# Questions at the Interface: A Nanobody Against a TIGR04076 Family Protein

The target is an archaeal TIGR04076 family protein.

Target sequence: MDMAKYKVTIEVIDILGEGNCSMEQKVGDSYSYPEDRGKMCPSSFYVLYPWIMVMLSGGSFTEEGDGSDFMTTGCPDYLHQVVYRISRREVDE

Starting nanobody, numbered sequentially: DVQLQASGGGSVQAGGSLRLSCVASQNLSRNWVLGWYRQVPGSQRERVALIFKDRLYYAGSVEGRFTISRDNAKNSIYLQMNNLKPEDSAVYYCRADYEGEYWGQGTQVTVSS

Computed backbone of the complex, before any changes:
């Protein structure tokens, strides 16, 4: 019995507020899970990790009509909030 | 793909008002990051206003004068621009981003002194 495998990508699509993120992340930065685990802001990774696990398991996000392979969310720093797009794609072994 | 149609630009005297509209070709759920940007020739496109979930964000140069809003029933995003200044003259673009980044075609705003 084969389970579908997924790769998850996290992209910075906006940074809200004045100045840069303290981890120097920029719009356009992209991270692959699990390959880039140590490269993104730790606070962001902490809050994104449950959603990454949902994506890896083939789960869906139950926002209205949004059972898709995509999600948007933000880091916990409201004053310099980094806005992420989290996406998955199915991969063959 | 999502198509965005921007309108409402024009010429106005300083101190005047304009309302920009952007109609999307499909519903824009809460996952969509929605915004208005502007660009003058020779400069980078700059963020003017943005909706992200329950957050409304404005560039400091327009805060208190511009209001971004959305109407989900009409798949539309608006920018109400009050107390316009010559420095606000630019091409204004709407943006929607979720499964991909999409831009409207732009609408010219010209503010004369």
């Amino acid at each position: 019995m084969d389970m579908a495998k997924y790769k998850v990508t996290i992209e910075v699509i906006d940074i809200l507020g004045e100045g840069n993120c303290s981890m120097e992340q920029k719009v356009g930065d992209s991270y692959s899970y699990p390959e880039d685990r140590g490269k993104m802001c730790p606070s962001s990774f902490y809050v994104l990790y449950p959603w990454i696990m949902v994506m890896l398991s083939g789960g869906s996000f139950t926002e209205e009509g949004d059972g898709s392979d995509f999600m948007t969310t933000g880091c916990p720093d409201y004053l310099h909030q980094v806005v992420y797009r989290i996406s998955r794609r199915e991969v063959d072994e | 793909d999502v198509q965005l149609q921007a309108s409402g630009g024009g010429s106005v005297q300083a101190g005047g008002s304009l309302r920009l509209s952007c109609v999307a070709s499909q519903n824009l759920s809460r996952n969509w990051v929605l915004g208005w940007y502007r660009q003058v020739p020779g400069s980078q496109r700059e963020r003017v206003a943005l909706i992200f979930k329950d957050r409304l964000y404005y560039a400091g140069s327009v805060e208190g004068r511009f209001t971004i809003s959305r109407d989900n029933a009409k798949n539309s995003i608006y920018l109400q621009m009050n107390n316009l200044k010559p420095e606000d003259s630019a091409v204004y673009y709407c943006r929607a981003d979720y499964e991909g980044e999409y831009w409207g075609q732009g609408t010219q705003v010209t503010v004369s002194s």

Every structure and every verdict on binding below is computed; nothing here has been measured at the bench.

## CDR1 and CDR2 over the Thr72 strand

Q: Begin with V33G, in the binder's CDR1. Val33 packs on the target's Thr72. True or false: compared with the template, here the starting design, this substitution changes binding very little?

A: False; binding is predicted to deteriorate, and by a large margin. The template stays as it is. Gly33 is not placed with confidence against the target, so its contacts cannot be read. Glycine has no side chain to replace valine's packing, which is the likely reason.

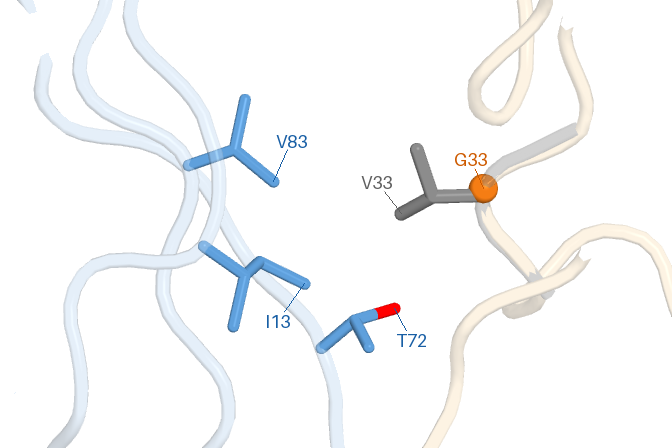
Close-up of V33G laid onto the earlier design's pose, near the target's Ile13, Thr72 and Val83, with the old side chain gray, the new one orange and the target blue. The close-ups each come from a single predicted structure, whose polar contacts are dashed; the discussion ignores those that don't recur across predictions.

Q: Now N31K, also in CDR1. Asn31 hydrogen-bonds to the target's Asp66 through its side chain and to Thr72 through its backbone. Does the candidate show enhanced affinity over the template?

A: No, the predicted affinity is comparable, and the template is kept. Lys31 forms a salt bridge with Asp66 and keeps the backbone bond to Thr72, while the binder's Tyr98 loses its packing on Met71. Perhaps the added charge pairing and that loss roughly cancel.

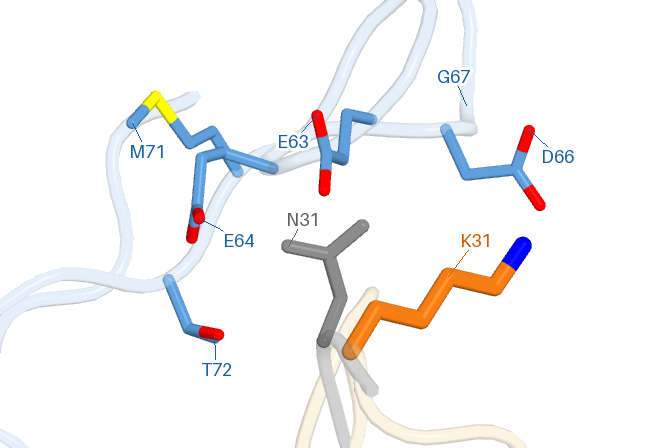
Close-up of N31K, with the target's Glu63, Glu64, Asp66, Gly67, Met71 and Thr72.

Q: Move to CDR2 and F52N. Phe52 lies across the target's Thr72, Thr73, Gly74 and Val83. Would this be considered an affinity-maturing change?

A: No, it is predicted to erode affinity, so the template is unchanged. The model gives no reliable placement for Asn52. Asparagine is smaller and more polar than phenylalanine, so it probably cannot cover the same surface.

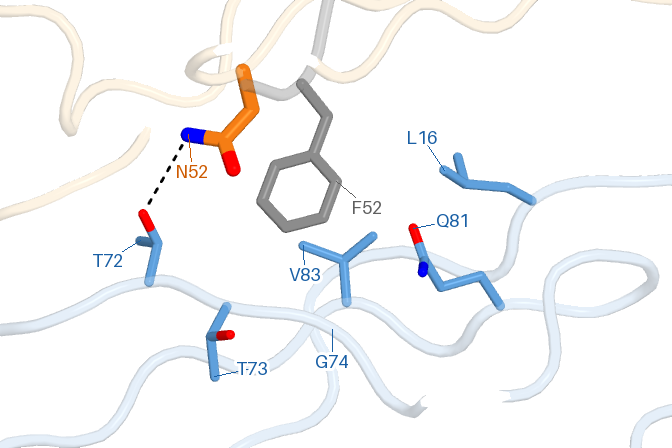
Close-up of F52N, with the target's Leu16, Thr72, Thr73, Gly74, Gln81 and Val83.

## CDR3 beside Ile13 and Asp14, CDR2 beside Tyr78

Q: Next, D97N + G100R in CDR3. Asp97 packs on the target's Ile13 and forms a salt bridge with Arg85; Gly100 makes only marginal contact with Arg85. Would ordering this pair give a better binder than the template?

A: Yes, a better binder is predicted, and the pair joins the template. The side chain of Asn97 now hydrogen-bonds to Ile13's backbone and to Asp14. Arg100 still makes only marginal contact. A neutral residue probably sits more easily beside Asp14 than a negative one, but the pair was not tested apart.

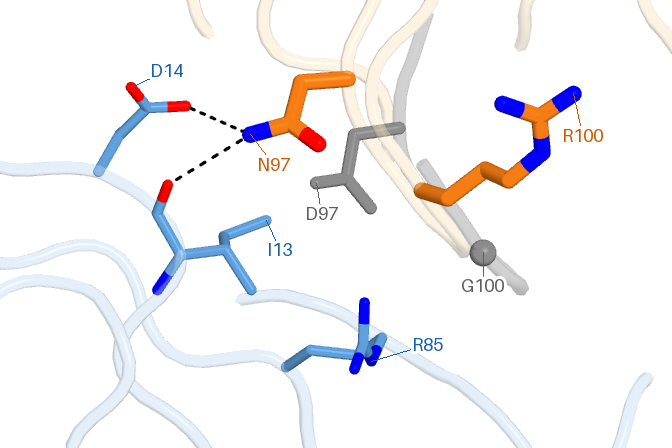
Close-up of D97N + G100R, with the target's Ile13, Asp14 and Arg85.

Q: Suppose R55N were present, in CDR2. In the new template, Arg55 packs on the target's Tyr78 and Gln81 and hydrogen-bonds to Gln81. Would this become a poorer binder?

A: No, a better one is predicted, and R55N is carried forward. Asn55 packs on Leu16 and Tyr78, and its side chain hydrogen-bonds to Tyr78, including its backbone, and to Gln81. A compact polar side chain seems to suit this spot better than a long charged one.

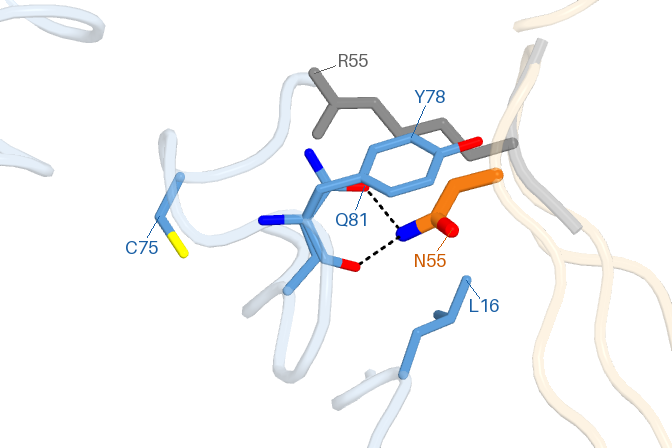
Close-up of R55N, with the target's Leu16, Cys75, Tyr78 and Gln81.

Q: Try N55M + N97M. These asparagines hold the contacts just described: Asn55 with Leu16, Tyr78 and Gln81, Asn97 with Ile13 and Asp14. True or false: the pair changes binding very little compared with the template?

A: False; binding is predicted to deteriorate, and the template stands. Met55 packs only on Gln81 and Met97 only on Ile13, while Tyr98 loses its contacts with Phe70 and Met71. Methionine's nonpolar side chain cannot replace asparagine's hydrogen bonds, a plausible cause at either position.

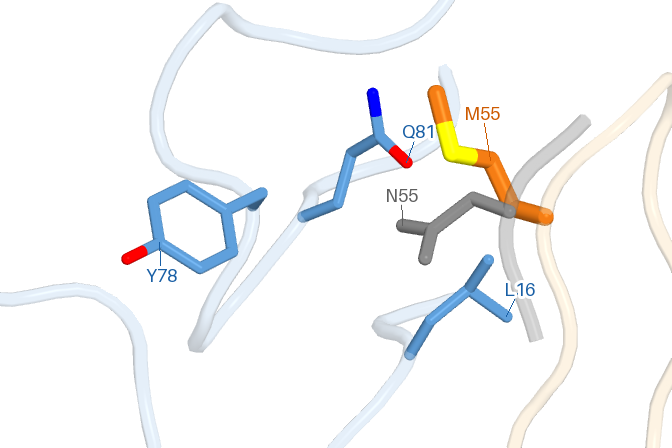
Close-up of N55M, with the target's Leu16, Tyr78 and Gln81.

## All three loops, from Glu64 to Asp14

Q: Consider K53R + N55L + R95F. Lys53 forms a salt bridge with the target's Glu64 and hydrogen-bonds to Thr72's backbone, Asn55 bonds to Tyr78 and Gln81, and Arg95 forms a salt bridge with Asp14. Does this candidate show enhanced affinity over the template?

A: No, affinity is predicted to be strongly diminished, and the template is retained. Arg53 keeps the Thr72 bond but not the Glu64 salt bridge. Leu55 packs on Leu16 and Gln81 without hydrogen bonds, and Phe95 hardly meets Asp14. The lost polar and charged pairings probably matter, though the share of each substitution is unknown.

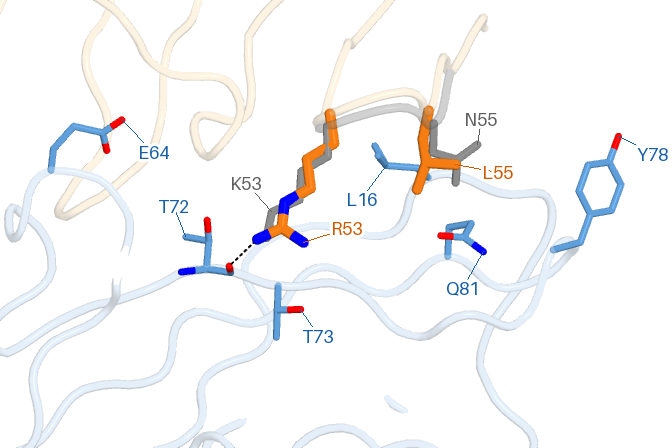
Close-up of N55L and K53R, with the target's Leu16, Glu64, Thr72, Thr73, Tyr78 and Gln81.

Q: Take R30P + N55Y. Arg30, in CDR1, makes slight contact with the target's Thr72; Asn55 has its bonds to Tyr78 and Gln81 and packs on Leu16. Would this be considered an affinity-maturing change?

A: No, it is predicted to erode affinity severely, and the template does not move. Pro30 has no lasting contact with the target, and Tyr55 keeps only packing on Gln81. Tyrosine may be too bulky to take asparagine's place, but the proline could also contribute.

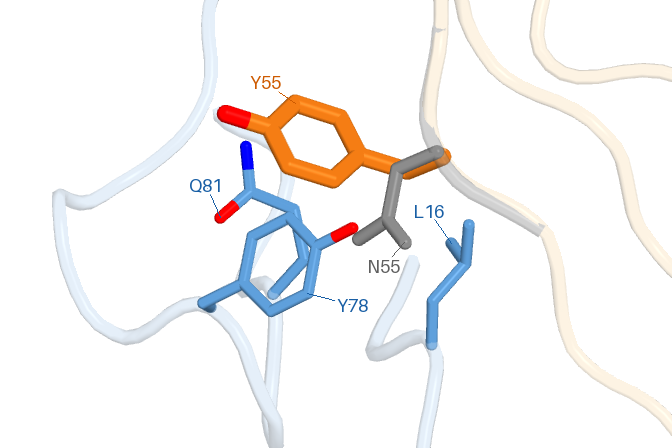
Close-up of N55Y, with the target's Leu16, Tyr78 and Gln81.

Q: Now N31K + Y57T + R95K. Asn31 hydrogen-bonds to the target's Glu64 and Thr72, Tyr57 packs on Leu16, Gly17 and Glu18, and Arg95 pairs with Asp14. Would ordering this give a better binder than the template?

A: No, a worse binder is predicted, so the template remains. Lys31 gains a salt bridge with Asp66, and Lys95 keeps the one with Asp14. Thr57 bonds to Gly17's backbone but no longer reaches Glu18, and the binder's Lys53 loses Glu64 and Thr72. Threonine's smaller surface may contribute; the contacts do not settle the matter.

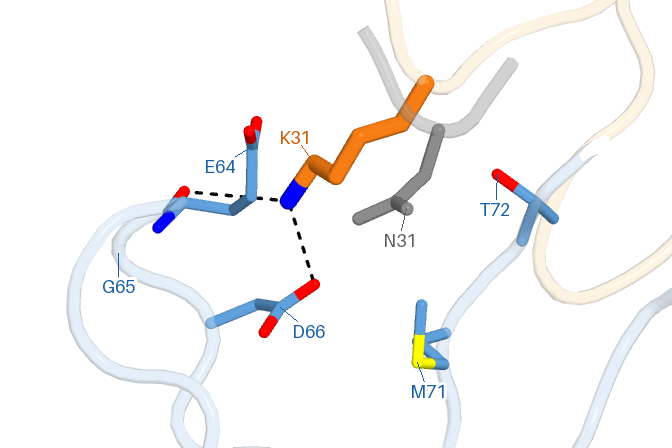
Close-up of N31K, with the target's Glu64, Gly65, Asp66, Met71 and Thr72.

Q: Suppose R30L + N97D were present. Arg30 touches the target's Thr72 slightly, and Asn97 hydrogen-bonds to Ile13's backbone and to Asp14. Would this become a poorer binder?

A: Yes, a much poorer one is predicted, and the template is kept. Asp97 packs on Ile13 and forms a salt bridge with Arg85 but loses the bond to Asp14; Leu30 finds no stable contact. Placing a negative charge near Asp14 is a likely cost, with the effect of Leu30 unresolved.

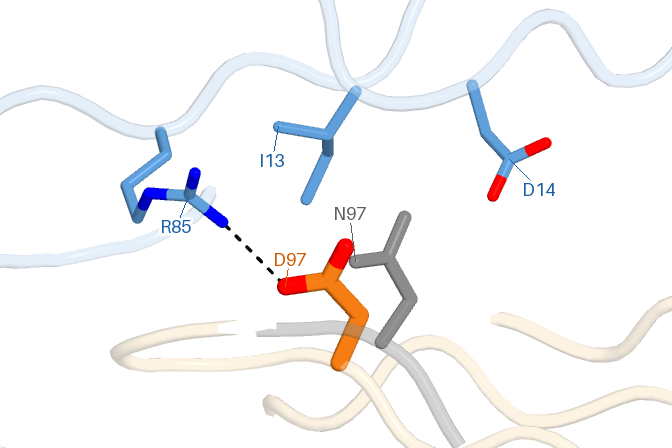
Close-up of N97D, with the target's Ile13, Asp14 and Arg85.

## The CDR2 face and the partner of Asp14

Q: Look at L50Y + F52Q + D54N. Leu50 packs on the target's Leu16, Phe52 on Leu16, Thr72, Thr73 and Val83, and Asp54 grazes Tyr78. True or false: binding changes very little compared with the template?

A: False; binding is predicted to deteriorate greatly, and the template survives. Tyr50 still packs on Leu16, but Gln52 keeps only Val83, Asn54 has no steady contact, and the neighboring Asn55 loses Leu16 and its bond to Tyr78's backbone. Polar Gln52 probably covers this surface less well than phenylalanine, though the three changes arrive together.

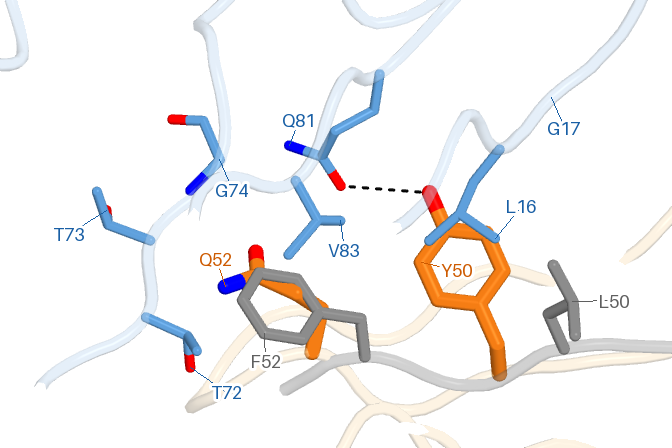
Close-up of F52Q and L50Y, with the target's Leu16, Gly17, Thr72, Thr73, Gly74, Gln81 and Val83.

Q: R95N stands alone. Arg95, in CDR3, forms a salt bridge with the target's Asp14. Does this candidate show enhanced affinity over the template?

A: No, its predicted affinity is diminished, and the template stays. Asn95 has no steady contact, and Asn97 loses its bond to Asp14. The binder's Arg47 takes up a salt bridge with Asp14, apparently without making good the loss. Removing the positive charge at position 95 is the likely problem.

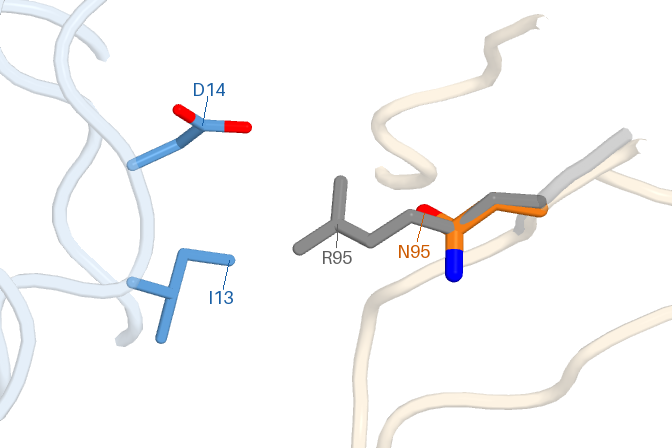
Close-up of R95N, with the target's Ile13 and Asp14.

Q: Return to CDR2 with L50M + D54T. Leu50 packs on the target's Leu16, and Asp54 only brushes Tyr78. Would this be considered an affinity-maturing change?

A: No, predicted affinity stays flat, and the template is not replaced. Met50 packs on Leu16 and also Asp14, while Thr54 still only brushes Tyr78. Methionine, like leucine, is nonpolar, which may explain why so little changes.

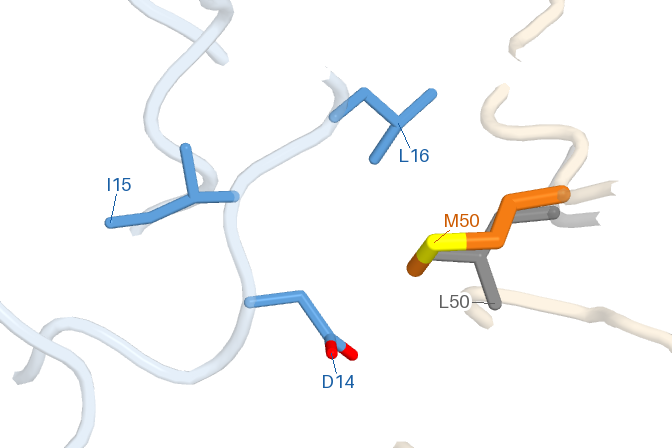
Close-up of L50M, with the target's Asp14, Ile15 and Leu16.

## CDR1 and the tip of CDR3

Q: Now N31D + L56W + N97Y. Asn31 hydrogen-bonds to the target's Glu64 and Thr72, Leu56 has marginal contact with Leu16 and Tyr78, and Asn97 bonds to Ile13 and Asp14. Would ordering this give a better binder than the template?

A: No, a far worse binder is predicted, and the template holds. Asp31 keeps only its backbone bond to Thr72, Trp56 touches Leu16 faintly, and Tyr97 packs on Ile13 without asparagine's bonds. A negative residue near the target's Glu64 and Asp66 is probably unfavorable, but the blame cannot be divided.

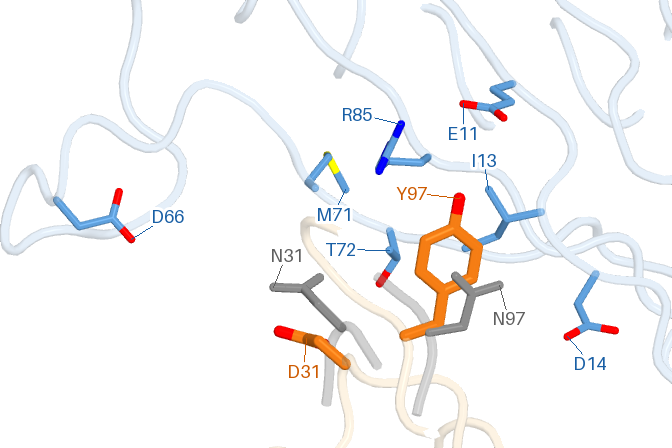
Close-up of N31D and N97Y, with the target's Glu11, Ile13, Asp14, Asp66, Met71, Thr72 and Arg85.

Q: Suppose N31R + Y98H + E99R were present. Asn31 bonds to the target's Glu64 and Thr72. Tyr98 packs on Phe70, Met71 and Thr72 and bonds to Phe70's backbone, while Glu99 meets Arg85 through its own backbone. Would this become a poorer binder?

A: No, a better one is predicted, and all three substitutions enter the template. Arg31 forms a salt bridge with Asp66 and packs on Glu64, Gly65 and Asp66. His98 bonds to Asp66 and packs on it and Phe70; Arg99 forms a salt bridge with Asp69 and packs on Phe70. Positive charge facing this acidic patch is the likely benefit, though no single substitution can claim it.

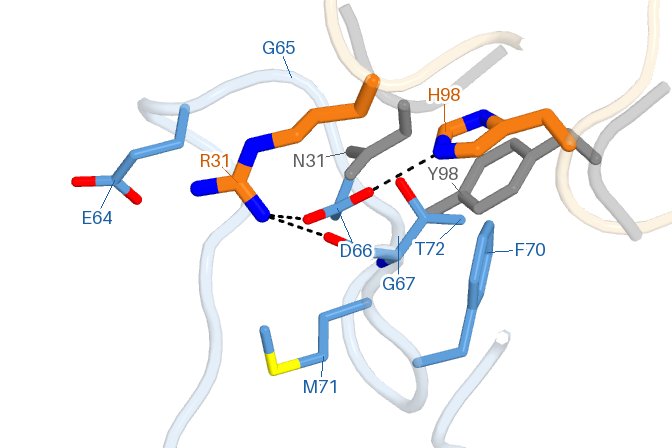
Close-up of Y98H and N31R, with the target's Glu64, Gly65, Asp66, Gly67, Phe70, Met71 and Thr72.

Q: Finally, R31Q + N55F. Arg31 has the Asp66 salt bridge and packing just described; Asn55 packs on the target's Leu16 and Tyr78 and bonds to Tyr78's backbone and Gln81. True or false: binding changes very little compared with the template?

A: False; binding is predicted to deteriorate sharply, and the template is kept. Gln31 retains its Thr72 bonds but not the salt bridge, and Phe55 packs on Tyr78 and Gln81 without hydrogen bonds. Lost charge at 31 and lost polarity at 55 are both plausible causes, and they are not separated.

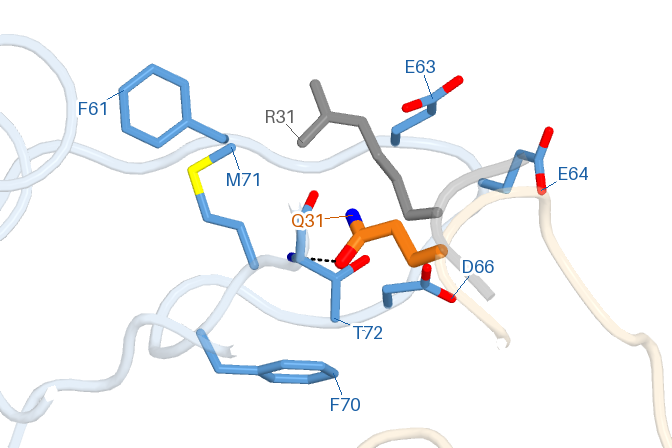
Close-up of R31Q, with the target's Phe61, Glu63, Glu64, Asp66, Phe70, Met71 and Thr72.

The best design overall is therefore the template carrying N31R, R55N, D97N, Y98H, E99R and G100R, predicted to bind far better than the start.

Final nanobody: DVQLQASGGGSVQAGGSLRLSCVASQNLSRRWVLGWYRQVPGSQRERVALIFKDNLYYAGSVEGRFTISRDNAKNSIYLQMNNLKPEDSAVYYCRANHRREYWGQGTQVTVSS

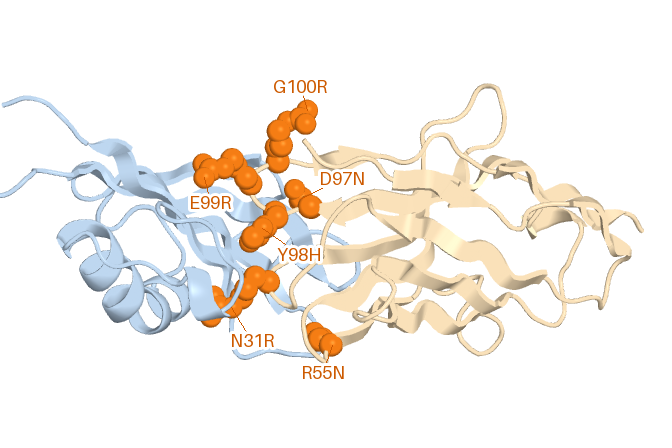
The whole final complex, target pale blue and binder pale orange, with side chains that differ from the start as orange spheres.

## What this target wants from a binder

The predictions favor a nonpolar core: valine at 33, phenylalanine at 52, and leucine or methionine at 50, facing the target's Leu16, Thr72 and Val83. Glycine at 33 and asparagine at 52 each fare worse alone.

At 55, they favor asparagine, which improves on arginine by itself; methionine, leucine, tyrosine and phenylalanine all appear in losing combinations. Asparagine also looks best at 97, beside Ile13 and Asp14, though every test there came with other changes. At 95, arginine is favored as Asp14's partner: asparagine alone is worse, and lysine's losing trial leaves its own effect unclear.

Around Asp66 and Asp69, the predictions favor arginine at 31 and 99 with histidine at 98, a set tested only together. Lysine at 31 alone changes little, so charge there is no guarantee. Avoid, on this evidence, negative charge at 31 or 97, nonpolar or bulky side chains at 55, and loss of the positive charge at 95.